The target was thioredoxin from Fusicatenibacter, a small protein of the family that reduces disulfide bonds. Its site combined exposed loops, parts of helices and a strand, with hydrophobic side chains flanked by lysines and arginines.

Target sequence: MVEKILDTEIEEKVLKADHPVILDFWNQGCGPCQALGPVLEELSEEEKDIKFYSIRIDEGKEAVKRFRVMAAPTLLFIKGGTVKKKTIGFRSKESIAAVIEEQLRA

Starting binder: GINWVKLADALIKIAKTPAQKKAAEDLKKLVKANENDQDKMDDLADKIYDVMEKKYGLEKMSKADAGKIVEEVADEKDGKAELAIEYLAAQ

Structure prediction before any mutation:
Amino acid sequence: MVEKILDTEIEEKVLKADHPVILDFWNQGCGPCQALGPVLEELSEEEKDIKFYSIRIDEGKEAVKRFRVMAAPTLLFIKGGTVKKKTIGFRSKESIAAVIEEQLRA
Amino acid sequence: GINWVKLADALIKIAKTPAQKKAAEDLKKLVKANENDQDKMDDLADKIYDVMEKKYGLEKMSKADAGKIVEEVADEKDGKAELAIEYLAAQ
């Protein structure tokens, strides 16, 4: 399950997490964001050791600034409190799975 | 998706100094050379942000200037919804 989070939850749920995190920055009316949502839900059920969060860019201005997000959708791949990879735009399930293997499991 | 060449063009149009214009022109060359390689475009994300923040003052940018960038990049559909720049501008 991809869990919606707020700016105020970033420190505890994302930066201080003992597990890998994938954070999805999205916006309403964003077609590529809507296409990405189901892909992330599938991965979240398969990658049980990774927490999947989403945050709307118009509701997460501090997170947008902190992570230097300029566009939706943006995925952050985070481990040990550091961003290992940032992707912008739609990516297939296979592409995201490859990033997980390269950045979050190696 | 986002048309990064149009983003660079918008930055060129709003440039007020030679340094801003050169940075935007250099950025345009980089994004144009890599526009068909998603992994390389993702690697350029921080560079694009750096140009906007360090050369143009992203948090100091007026909403009017941010709107011009959105209008230039926005096609007629999703482009406006895909840019976060309005939420980064000071006003």
């Amino acid at each position: 399950m991809v869990e919606k989070i707020l700016d105020t939850e970033i420190e505890e749920k994302v930066l201080k997490a003992d597990h890998p995190v994938i954070l999805d920055f999205w916006n309403q009316g964003c077609g590529p964001c809507q296409a990405l949502g189901p892909v992330l839900e599938e991965l979240s059920e398969e990658e049980k050791d990774i927490k999947f969060y989403s945050i709307r860019i118009d509701e997460g201005k501090e997170a947008v600034k902190r992570f230097r997000v300029m566009a939706a959708p943006t995925l952050l791949f985070i481990k040990g409190g550091t961003v290992k990879k940032k992707t912008i735009g739609f990516r297939s399930k296979e592409s995201i799975a490859a990033v997980i293997e390269e950045q979050l499991r190696a | 998706g986002i048309n990064w060449v149009k983003l660079a063009d918008a930055l060129i149009k709003i440039a007020k100094t030679p340094a801003q214009k050169k940075a935007a022109e250099d950025l345009k060359k980089l994004v144009k050379a890599n526009e068909n390689d998603q992994d390389k475009m993702d690697d350029l994300a921080d560079k694009i942000y750096d140009v906007m923040e360090k050369k143009y003052g992203l948090e100091k940018m007026s909403k009017a200037d941010a709107g011009k960038i959105v209008e230039e990049v926005a096609d007629e559909k999703d482009g406006k919804a895909e840019l976060a720049i309005e939420y980064l501008a000071a006003q």

All structures and binding outcomes here were computed, and none was measured. Swaps were always in the binder, and the contact partners named are the target's.

## Mutant 1

The swaps were I48S, E59P, A81L and L83Q. Binder I48 had touched M70, E59 met K65, A81 met N27, G29 and C30, and L83 grazed I57, M70 and A71. This sequence was predicted to bind far more loosely than the start. No reliable pose emerged, perhaps because polar replacements suited target M70 poorly.

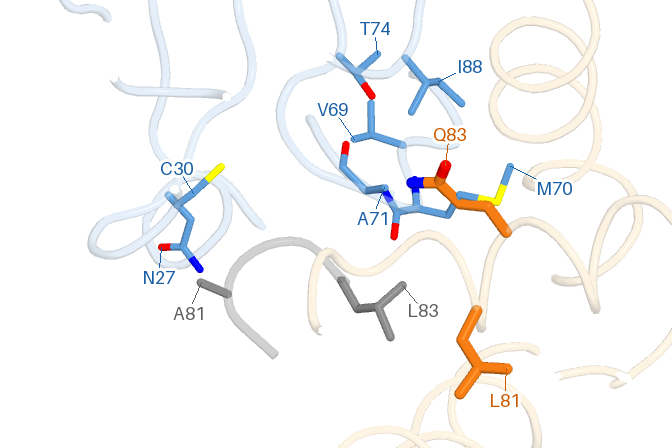
A81L and L83Q overlaid on the earlier pose near target C30 and M70, with old side chains gray, new ones orange and target residues blue. These views use one predicted model apiece and draw its polar contacts as dashes; some don't hold up in repeat predictions, and the text doesn't count them.

## Mutant 2

E35Q and S62N changed positions without steady contacts, while E59Y and E82N changed residues resting on target K65 and P32. The modelled interface was about as stable as before, and the start remained the running best. Binder N82 lay against C30 and kept the backbone hydrogen bond to A72, which probably did not require glutamate.

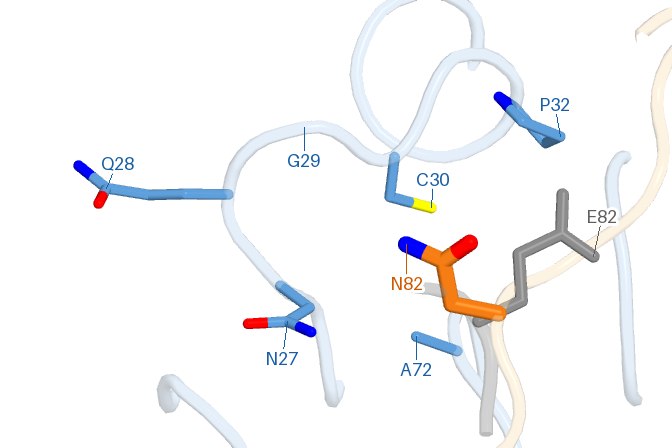
E82N beside target C30, P32 and A72.

## Mutant 3

D43E, D46I and D50L altered salt-bridge partners of target K85, K86 and R68, and L88V shortened a contact with V64 and K65. Calculations indicated that the set strongly disfavored complex formation. Placement was uncertain, plausibly because two acids facing basic residues had become hydrophobic.

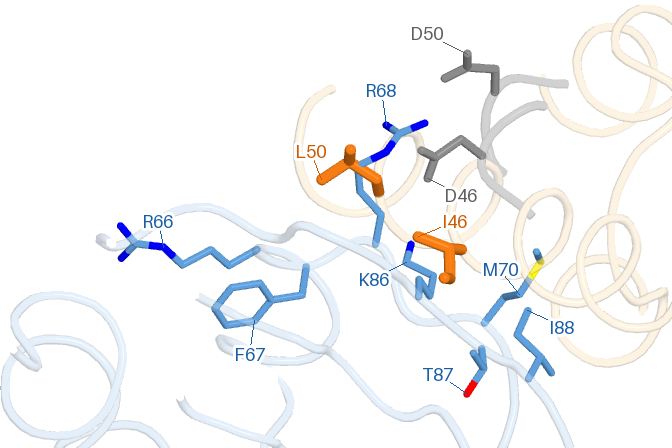
D46I and D50L overlaid on the earlier pose near target R68 and K86.

## Mutant 4

Next came D42N, Y49W, A84M and L88K. Binder D42 had engaged T87, I88 and R91, Y49 touched R68, A84 met M70, and L88 met V64 and K65. Predicted binding dropped sharply, with no dependable pose. Removing an acid and adding a lysine may have suited this basic surface badly.

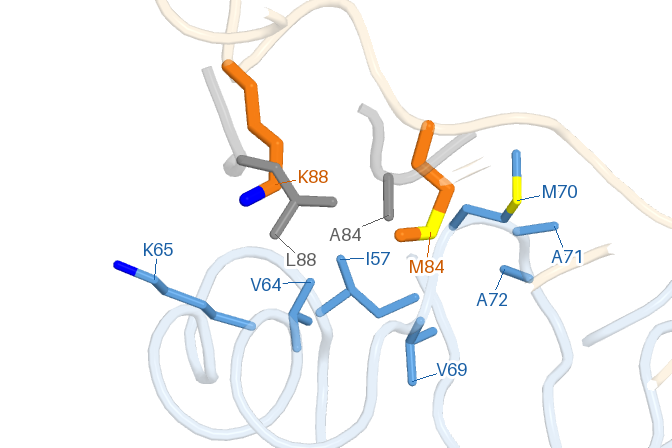
A84M and L88K near target V64, K65 and M70.

## Mutant 5

W4Y changed a ring lying on target M70 and I88, while P18E, E86I and A89L changed residues without steady contacts. The sequence was predicted to bind more tightly and became the running best, carrying all four swaps forward.

Binder Y4 kept only M70. Elsewhere, Y49 gained target V69, I85 gained V64, and L88 traded K65 for I57, while Y87 left I57 and D58. This repacking may have helped, but no single swap could be credited.

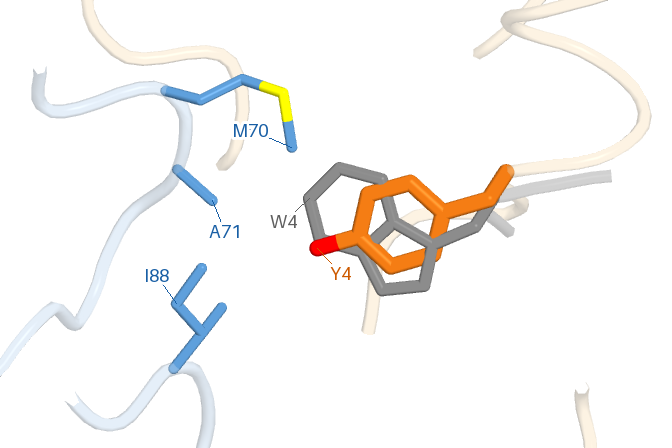
W4Y beside target M70, A71 and I88.

## Mutant 6

The swaps were I2Q, Q38K, D42Y and I85L. Binder I2 had touched A71, Q38 and D42 bonded to the I88 backbone, D42 also paired with R91, and I85 met V64, V69 and M70. The modelled interface was much less stable.

Binder Q2 and K38 made no steady contact, Y42 leaned on K86, and L85 met I57, V69, M70 and A71. Binder D39 also lost R91, so broken polar contacts were a likely cause.

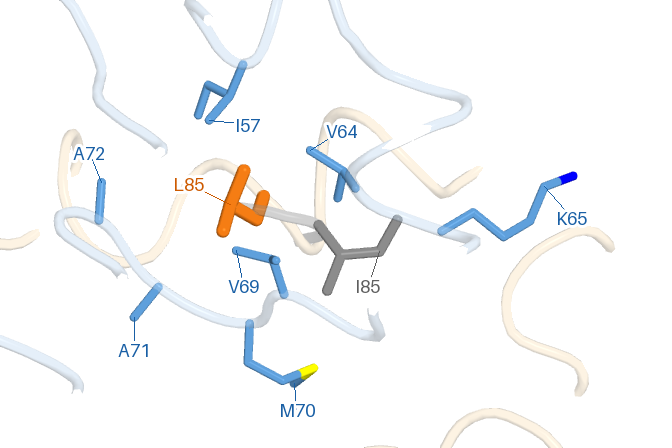
I85L among target I57, V69, M70 and A71.

## Mutant 7

D46N and E53D altered partners of target K86 and R68, Y49E replaced a ring spanning R68 to M70, and E82R changed a contact with P32 and A72. Calculations indicated that these strongly disfavored the complex. No trustworthy pose remained; losing the ring's packing and a salt bridge may have contributed.

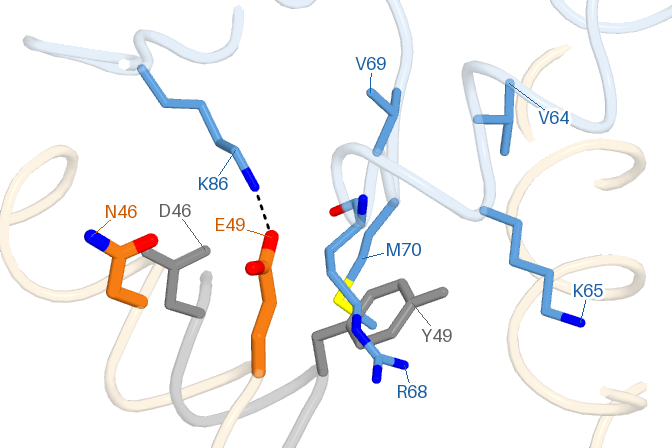
Y49E and D46N near target R68, M70 and K86.

## Mutant 8

This mutant combined K55F, A81N, E82D and L88E. Binder K55 had no steady partner, A81 met N27 and C30, E82 met P32 and A72, and L88 covered I57, D58 and K61. Binding fell steeply in the model.

Binder N81 bonded to the G29 backbone and E88 paired with K61, but D82 only brushed the target and E53 lost R68. The new polar contacts apparently could not replace the lost bonds and packing.

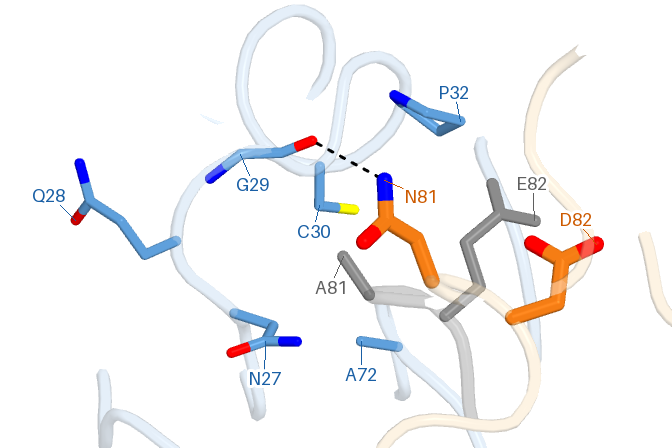
A81N and E82D near target G29, P32 and A72.

## Mutant 9

T17N and E76Y changed loop residues without steady contacts, E59P changed one resting on target K65, and I85A trimmed a side chain touching V64, V69 and M70. This sequence was predicted to bind more tightly, and all four swaps entered the running best.

Binder A85 retained only M70, P59 grazed K65, and Y49 lost V69. These losses did not explain the gain, though alanine might have let its helix settle more comfortably.

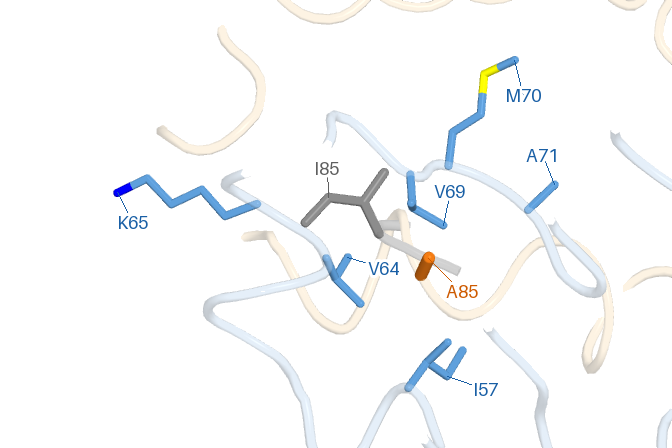
I85A beside target V64, V69 and M70.

## Mutant 10

The swaps were Q38N, D78E, A85L and L88Q. Binder Q38 had bonded to the I88 and F90 backbones, D78 met G31 and P32, A85 touched M70, and L88 covered I57 and D58. The computed interface was far less stable.

Binder L85 packed more widely, but N38 lost steady contact, E78 and Q88 only skimmed the target, and D46 lost R68. Asparagine was possibly too short to reach the target backbone.

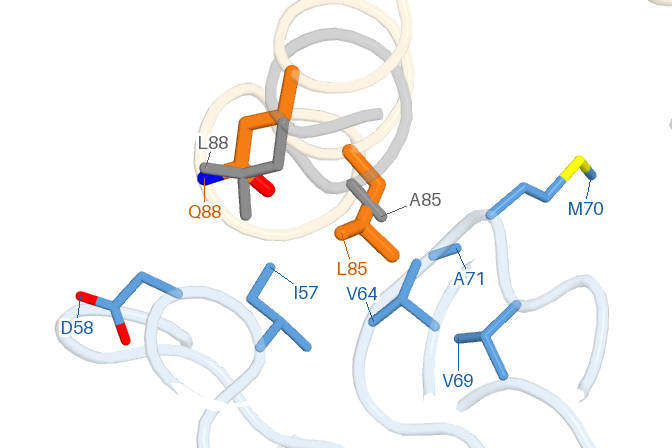
A85L and L88Q near target I57, D58 and M70.

## Mutant 11

Q38Y, D50W, A81W and A85L enlarged residues whose target partners included F90, R68, C30 and M70, respectively. Calculations indicated that complex formation was heavily disfavored. The binder had no clear placement, perhaps reflecting crowding and a lost salt bridge.

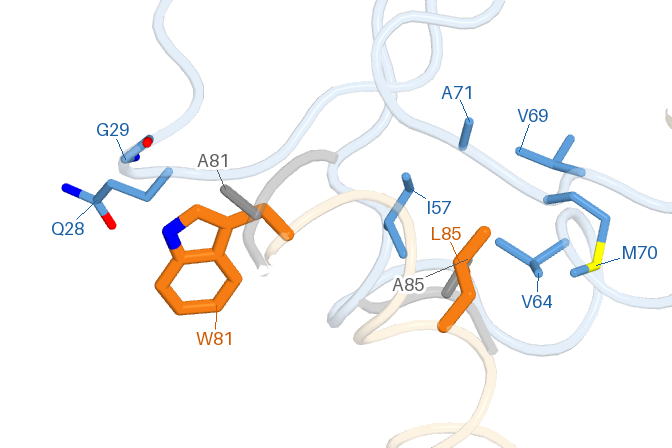
A81W and A85L near target G29, V69 and M70.

## Mutant 12

D39E and D50K altered partners of target R91 and R68, while A81D and E82N changed residues whose backbones bonded to N27 and A72. Predicted binding dropped greatly, leaving the pose unresolved. Since E82N had been tolerated in mutant 2, suspicion fell more on the others, including possible repulsion between binder K50 and target R68.

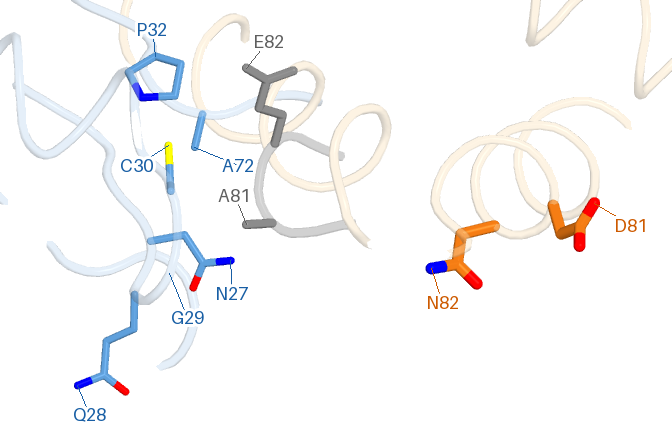
A81D and E82N overlaid on the earlier pose near target N27, C30 and A72.

## Mutant 13

Next were Q38V, D46Q, Y49R and E82P. Binder Q38 had engaged I88, F90 and R91, D46 paired with R68 and K86, Y49 covered R68 and M70, and E82 bonded to A72. The sequence was predicted to bind far more loosely, without a credible pose. Valine's side chain cannot hydrogen-bond and proline constrains the backbone, so either could have contributed, as could the added positive charge.

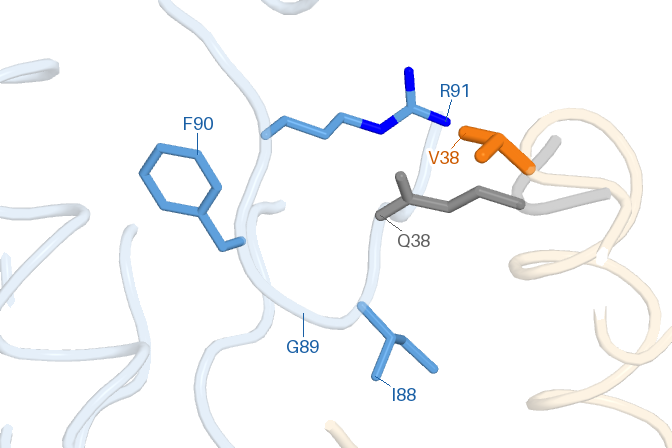
Q38V overlaid on the earlier pose near target I88, F90 and R91.

## Mutant 14

Y4D and A85I changed residues on target M70, A84V one grazing N27 and I57, and L88F one on I57 and D58. The modelled interface was much less stable, and the pose shifted.

Binder I85 and F88 gained contacts and V84 touched only lightly, but D4 disengaged, I2 lost A71, and Q38 lost F90 and R91. Extra packing on one side seemingly could not offset losses on the other.

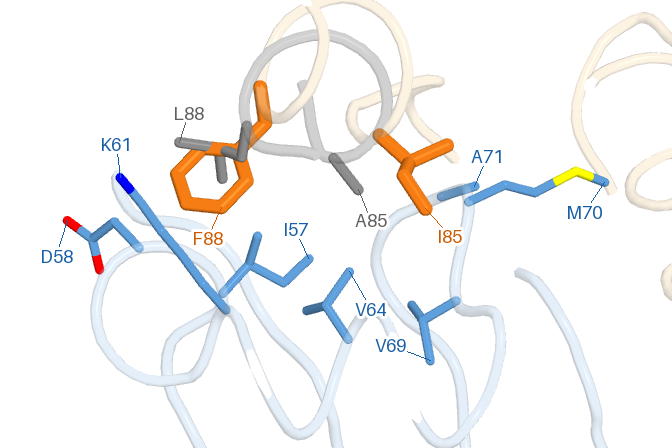
A85I and L88F near target I57, K61 and M70.

## Mutant 15

The swaps were I2D, D42V, I48T and E53K. Binder I2 had touched A71 and I88, I48 met M70, and D42 and E53 paired with R91 and R68. Calculations indicated that the set strongly disfavored binding. No settled pose emerged, plausibly because hydrophobic packing and charge pairing suffered together.

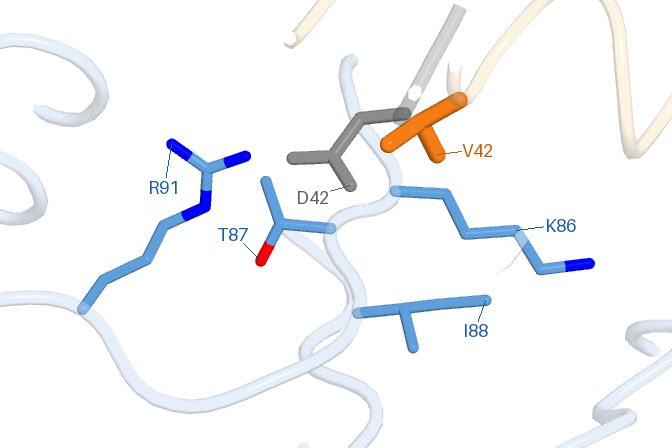
D42V beside target T87, I88 and R91.

## Mutant 16

Q38E, E82I and A85F changed residues whose target partners included F90, A72 and M70, respectively; K63L changed one without steady contact. Modelled binding fell sharply, and the pose was unreliable. Glutamate lacks glutamine's hydrogen-bond donor, which may have mattered, as might phenylalanine's bulk.

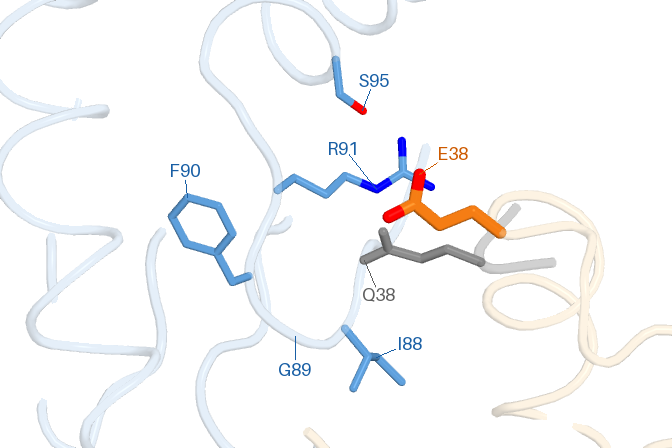
Q38E beside target I88, F90 and R91.

## Mutant 17

Y49H, M52H and A85V all changed residues lying against target M70, and E82R changed the backbone partner of A72. This sequence was predicted to bind far more loosely. Its placement was doubtful, possibly because histidines made poorer hydrophobic cover for the target methionine.

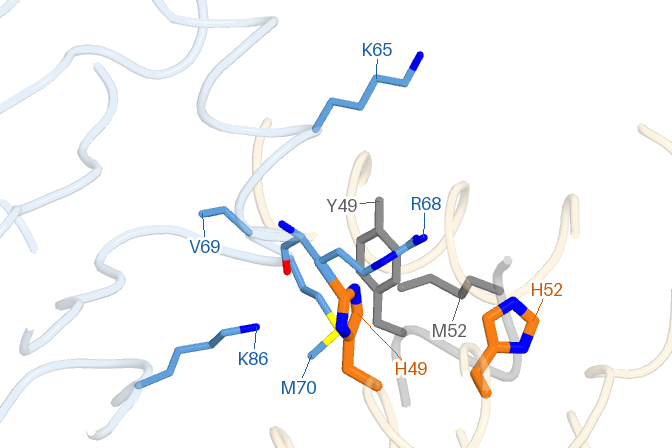
Y49H and M52H near target R68 and M70.

## The resulting design

The best design overall was mutant 9, predicted to bind far better than the start. It carried W4Y, P18E, E86I and A89L, followed by T17N, E59P, E76Y and I85A.

Final binder: GINYVKLADALIKIAKNEAQKKAAEDLKKLVKANENDQDKMDDLADKIYDVMEKKYGLPKMSKADAGKIVEEVADYKDGKAELAAIYLLAQ

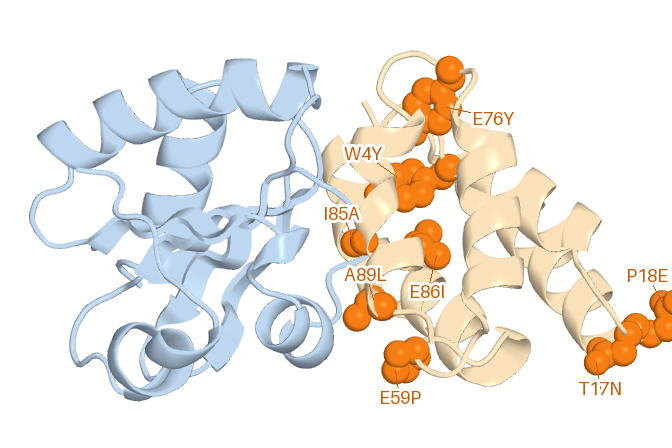
The final complex, with the target pale blue, the binder pale orange and side chains differing from the start as orange spheres.

The predictions favored an acidic helix facing the target's basic residues: binder D39 and D42 against R91, D43 against K85, D46 against K86 and R68, and D50 and E53 against R68. They also favored hydrophobic cover for target M70, supplied by binder Y4, I48, Y49, M52 and a small A85. Binder I2 and L83 extended this packing to target A71, L88 to I57 and D58, and L89 to V64 and K65.

Hydrogen bonds completed the modelled interface. Binder Q38 reached the backbone of target I88 and F90, D78 reached that of G31, and the backbones of binder A81 and E82 met target N27 and A72.

Because swaps always came in groups, advice on single positions remained an inference. With that caution, the predictions favored keeping glutamine at binder position 38 and alanine at 81 and 85, and avoiding neutralized or reversed charges on the acidic helix, polar replacements around target M70, and extra bulk at 81 or 85, even where it added contacts.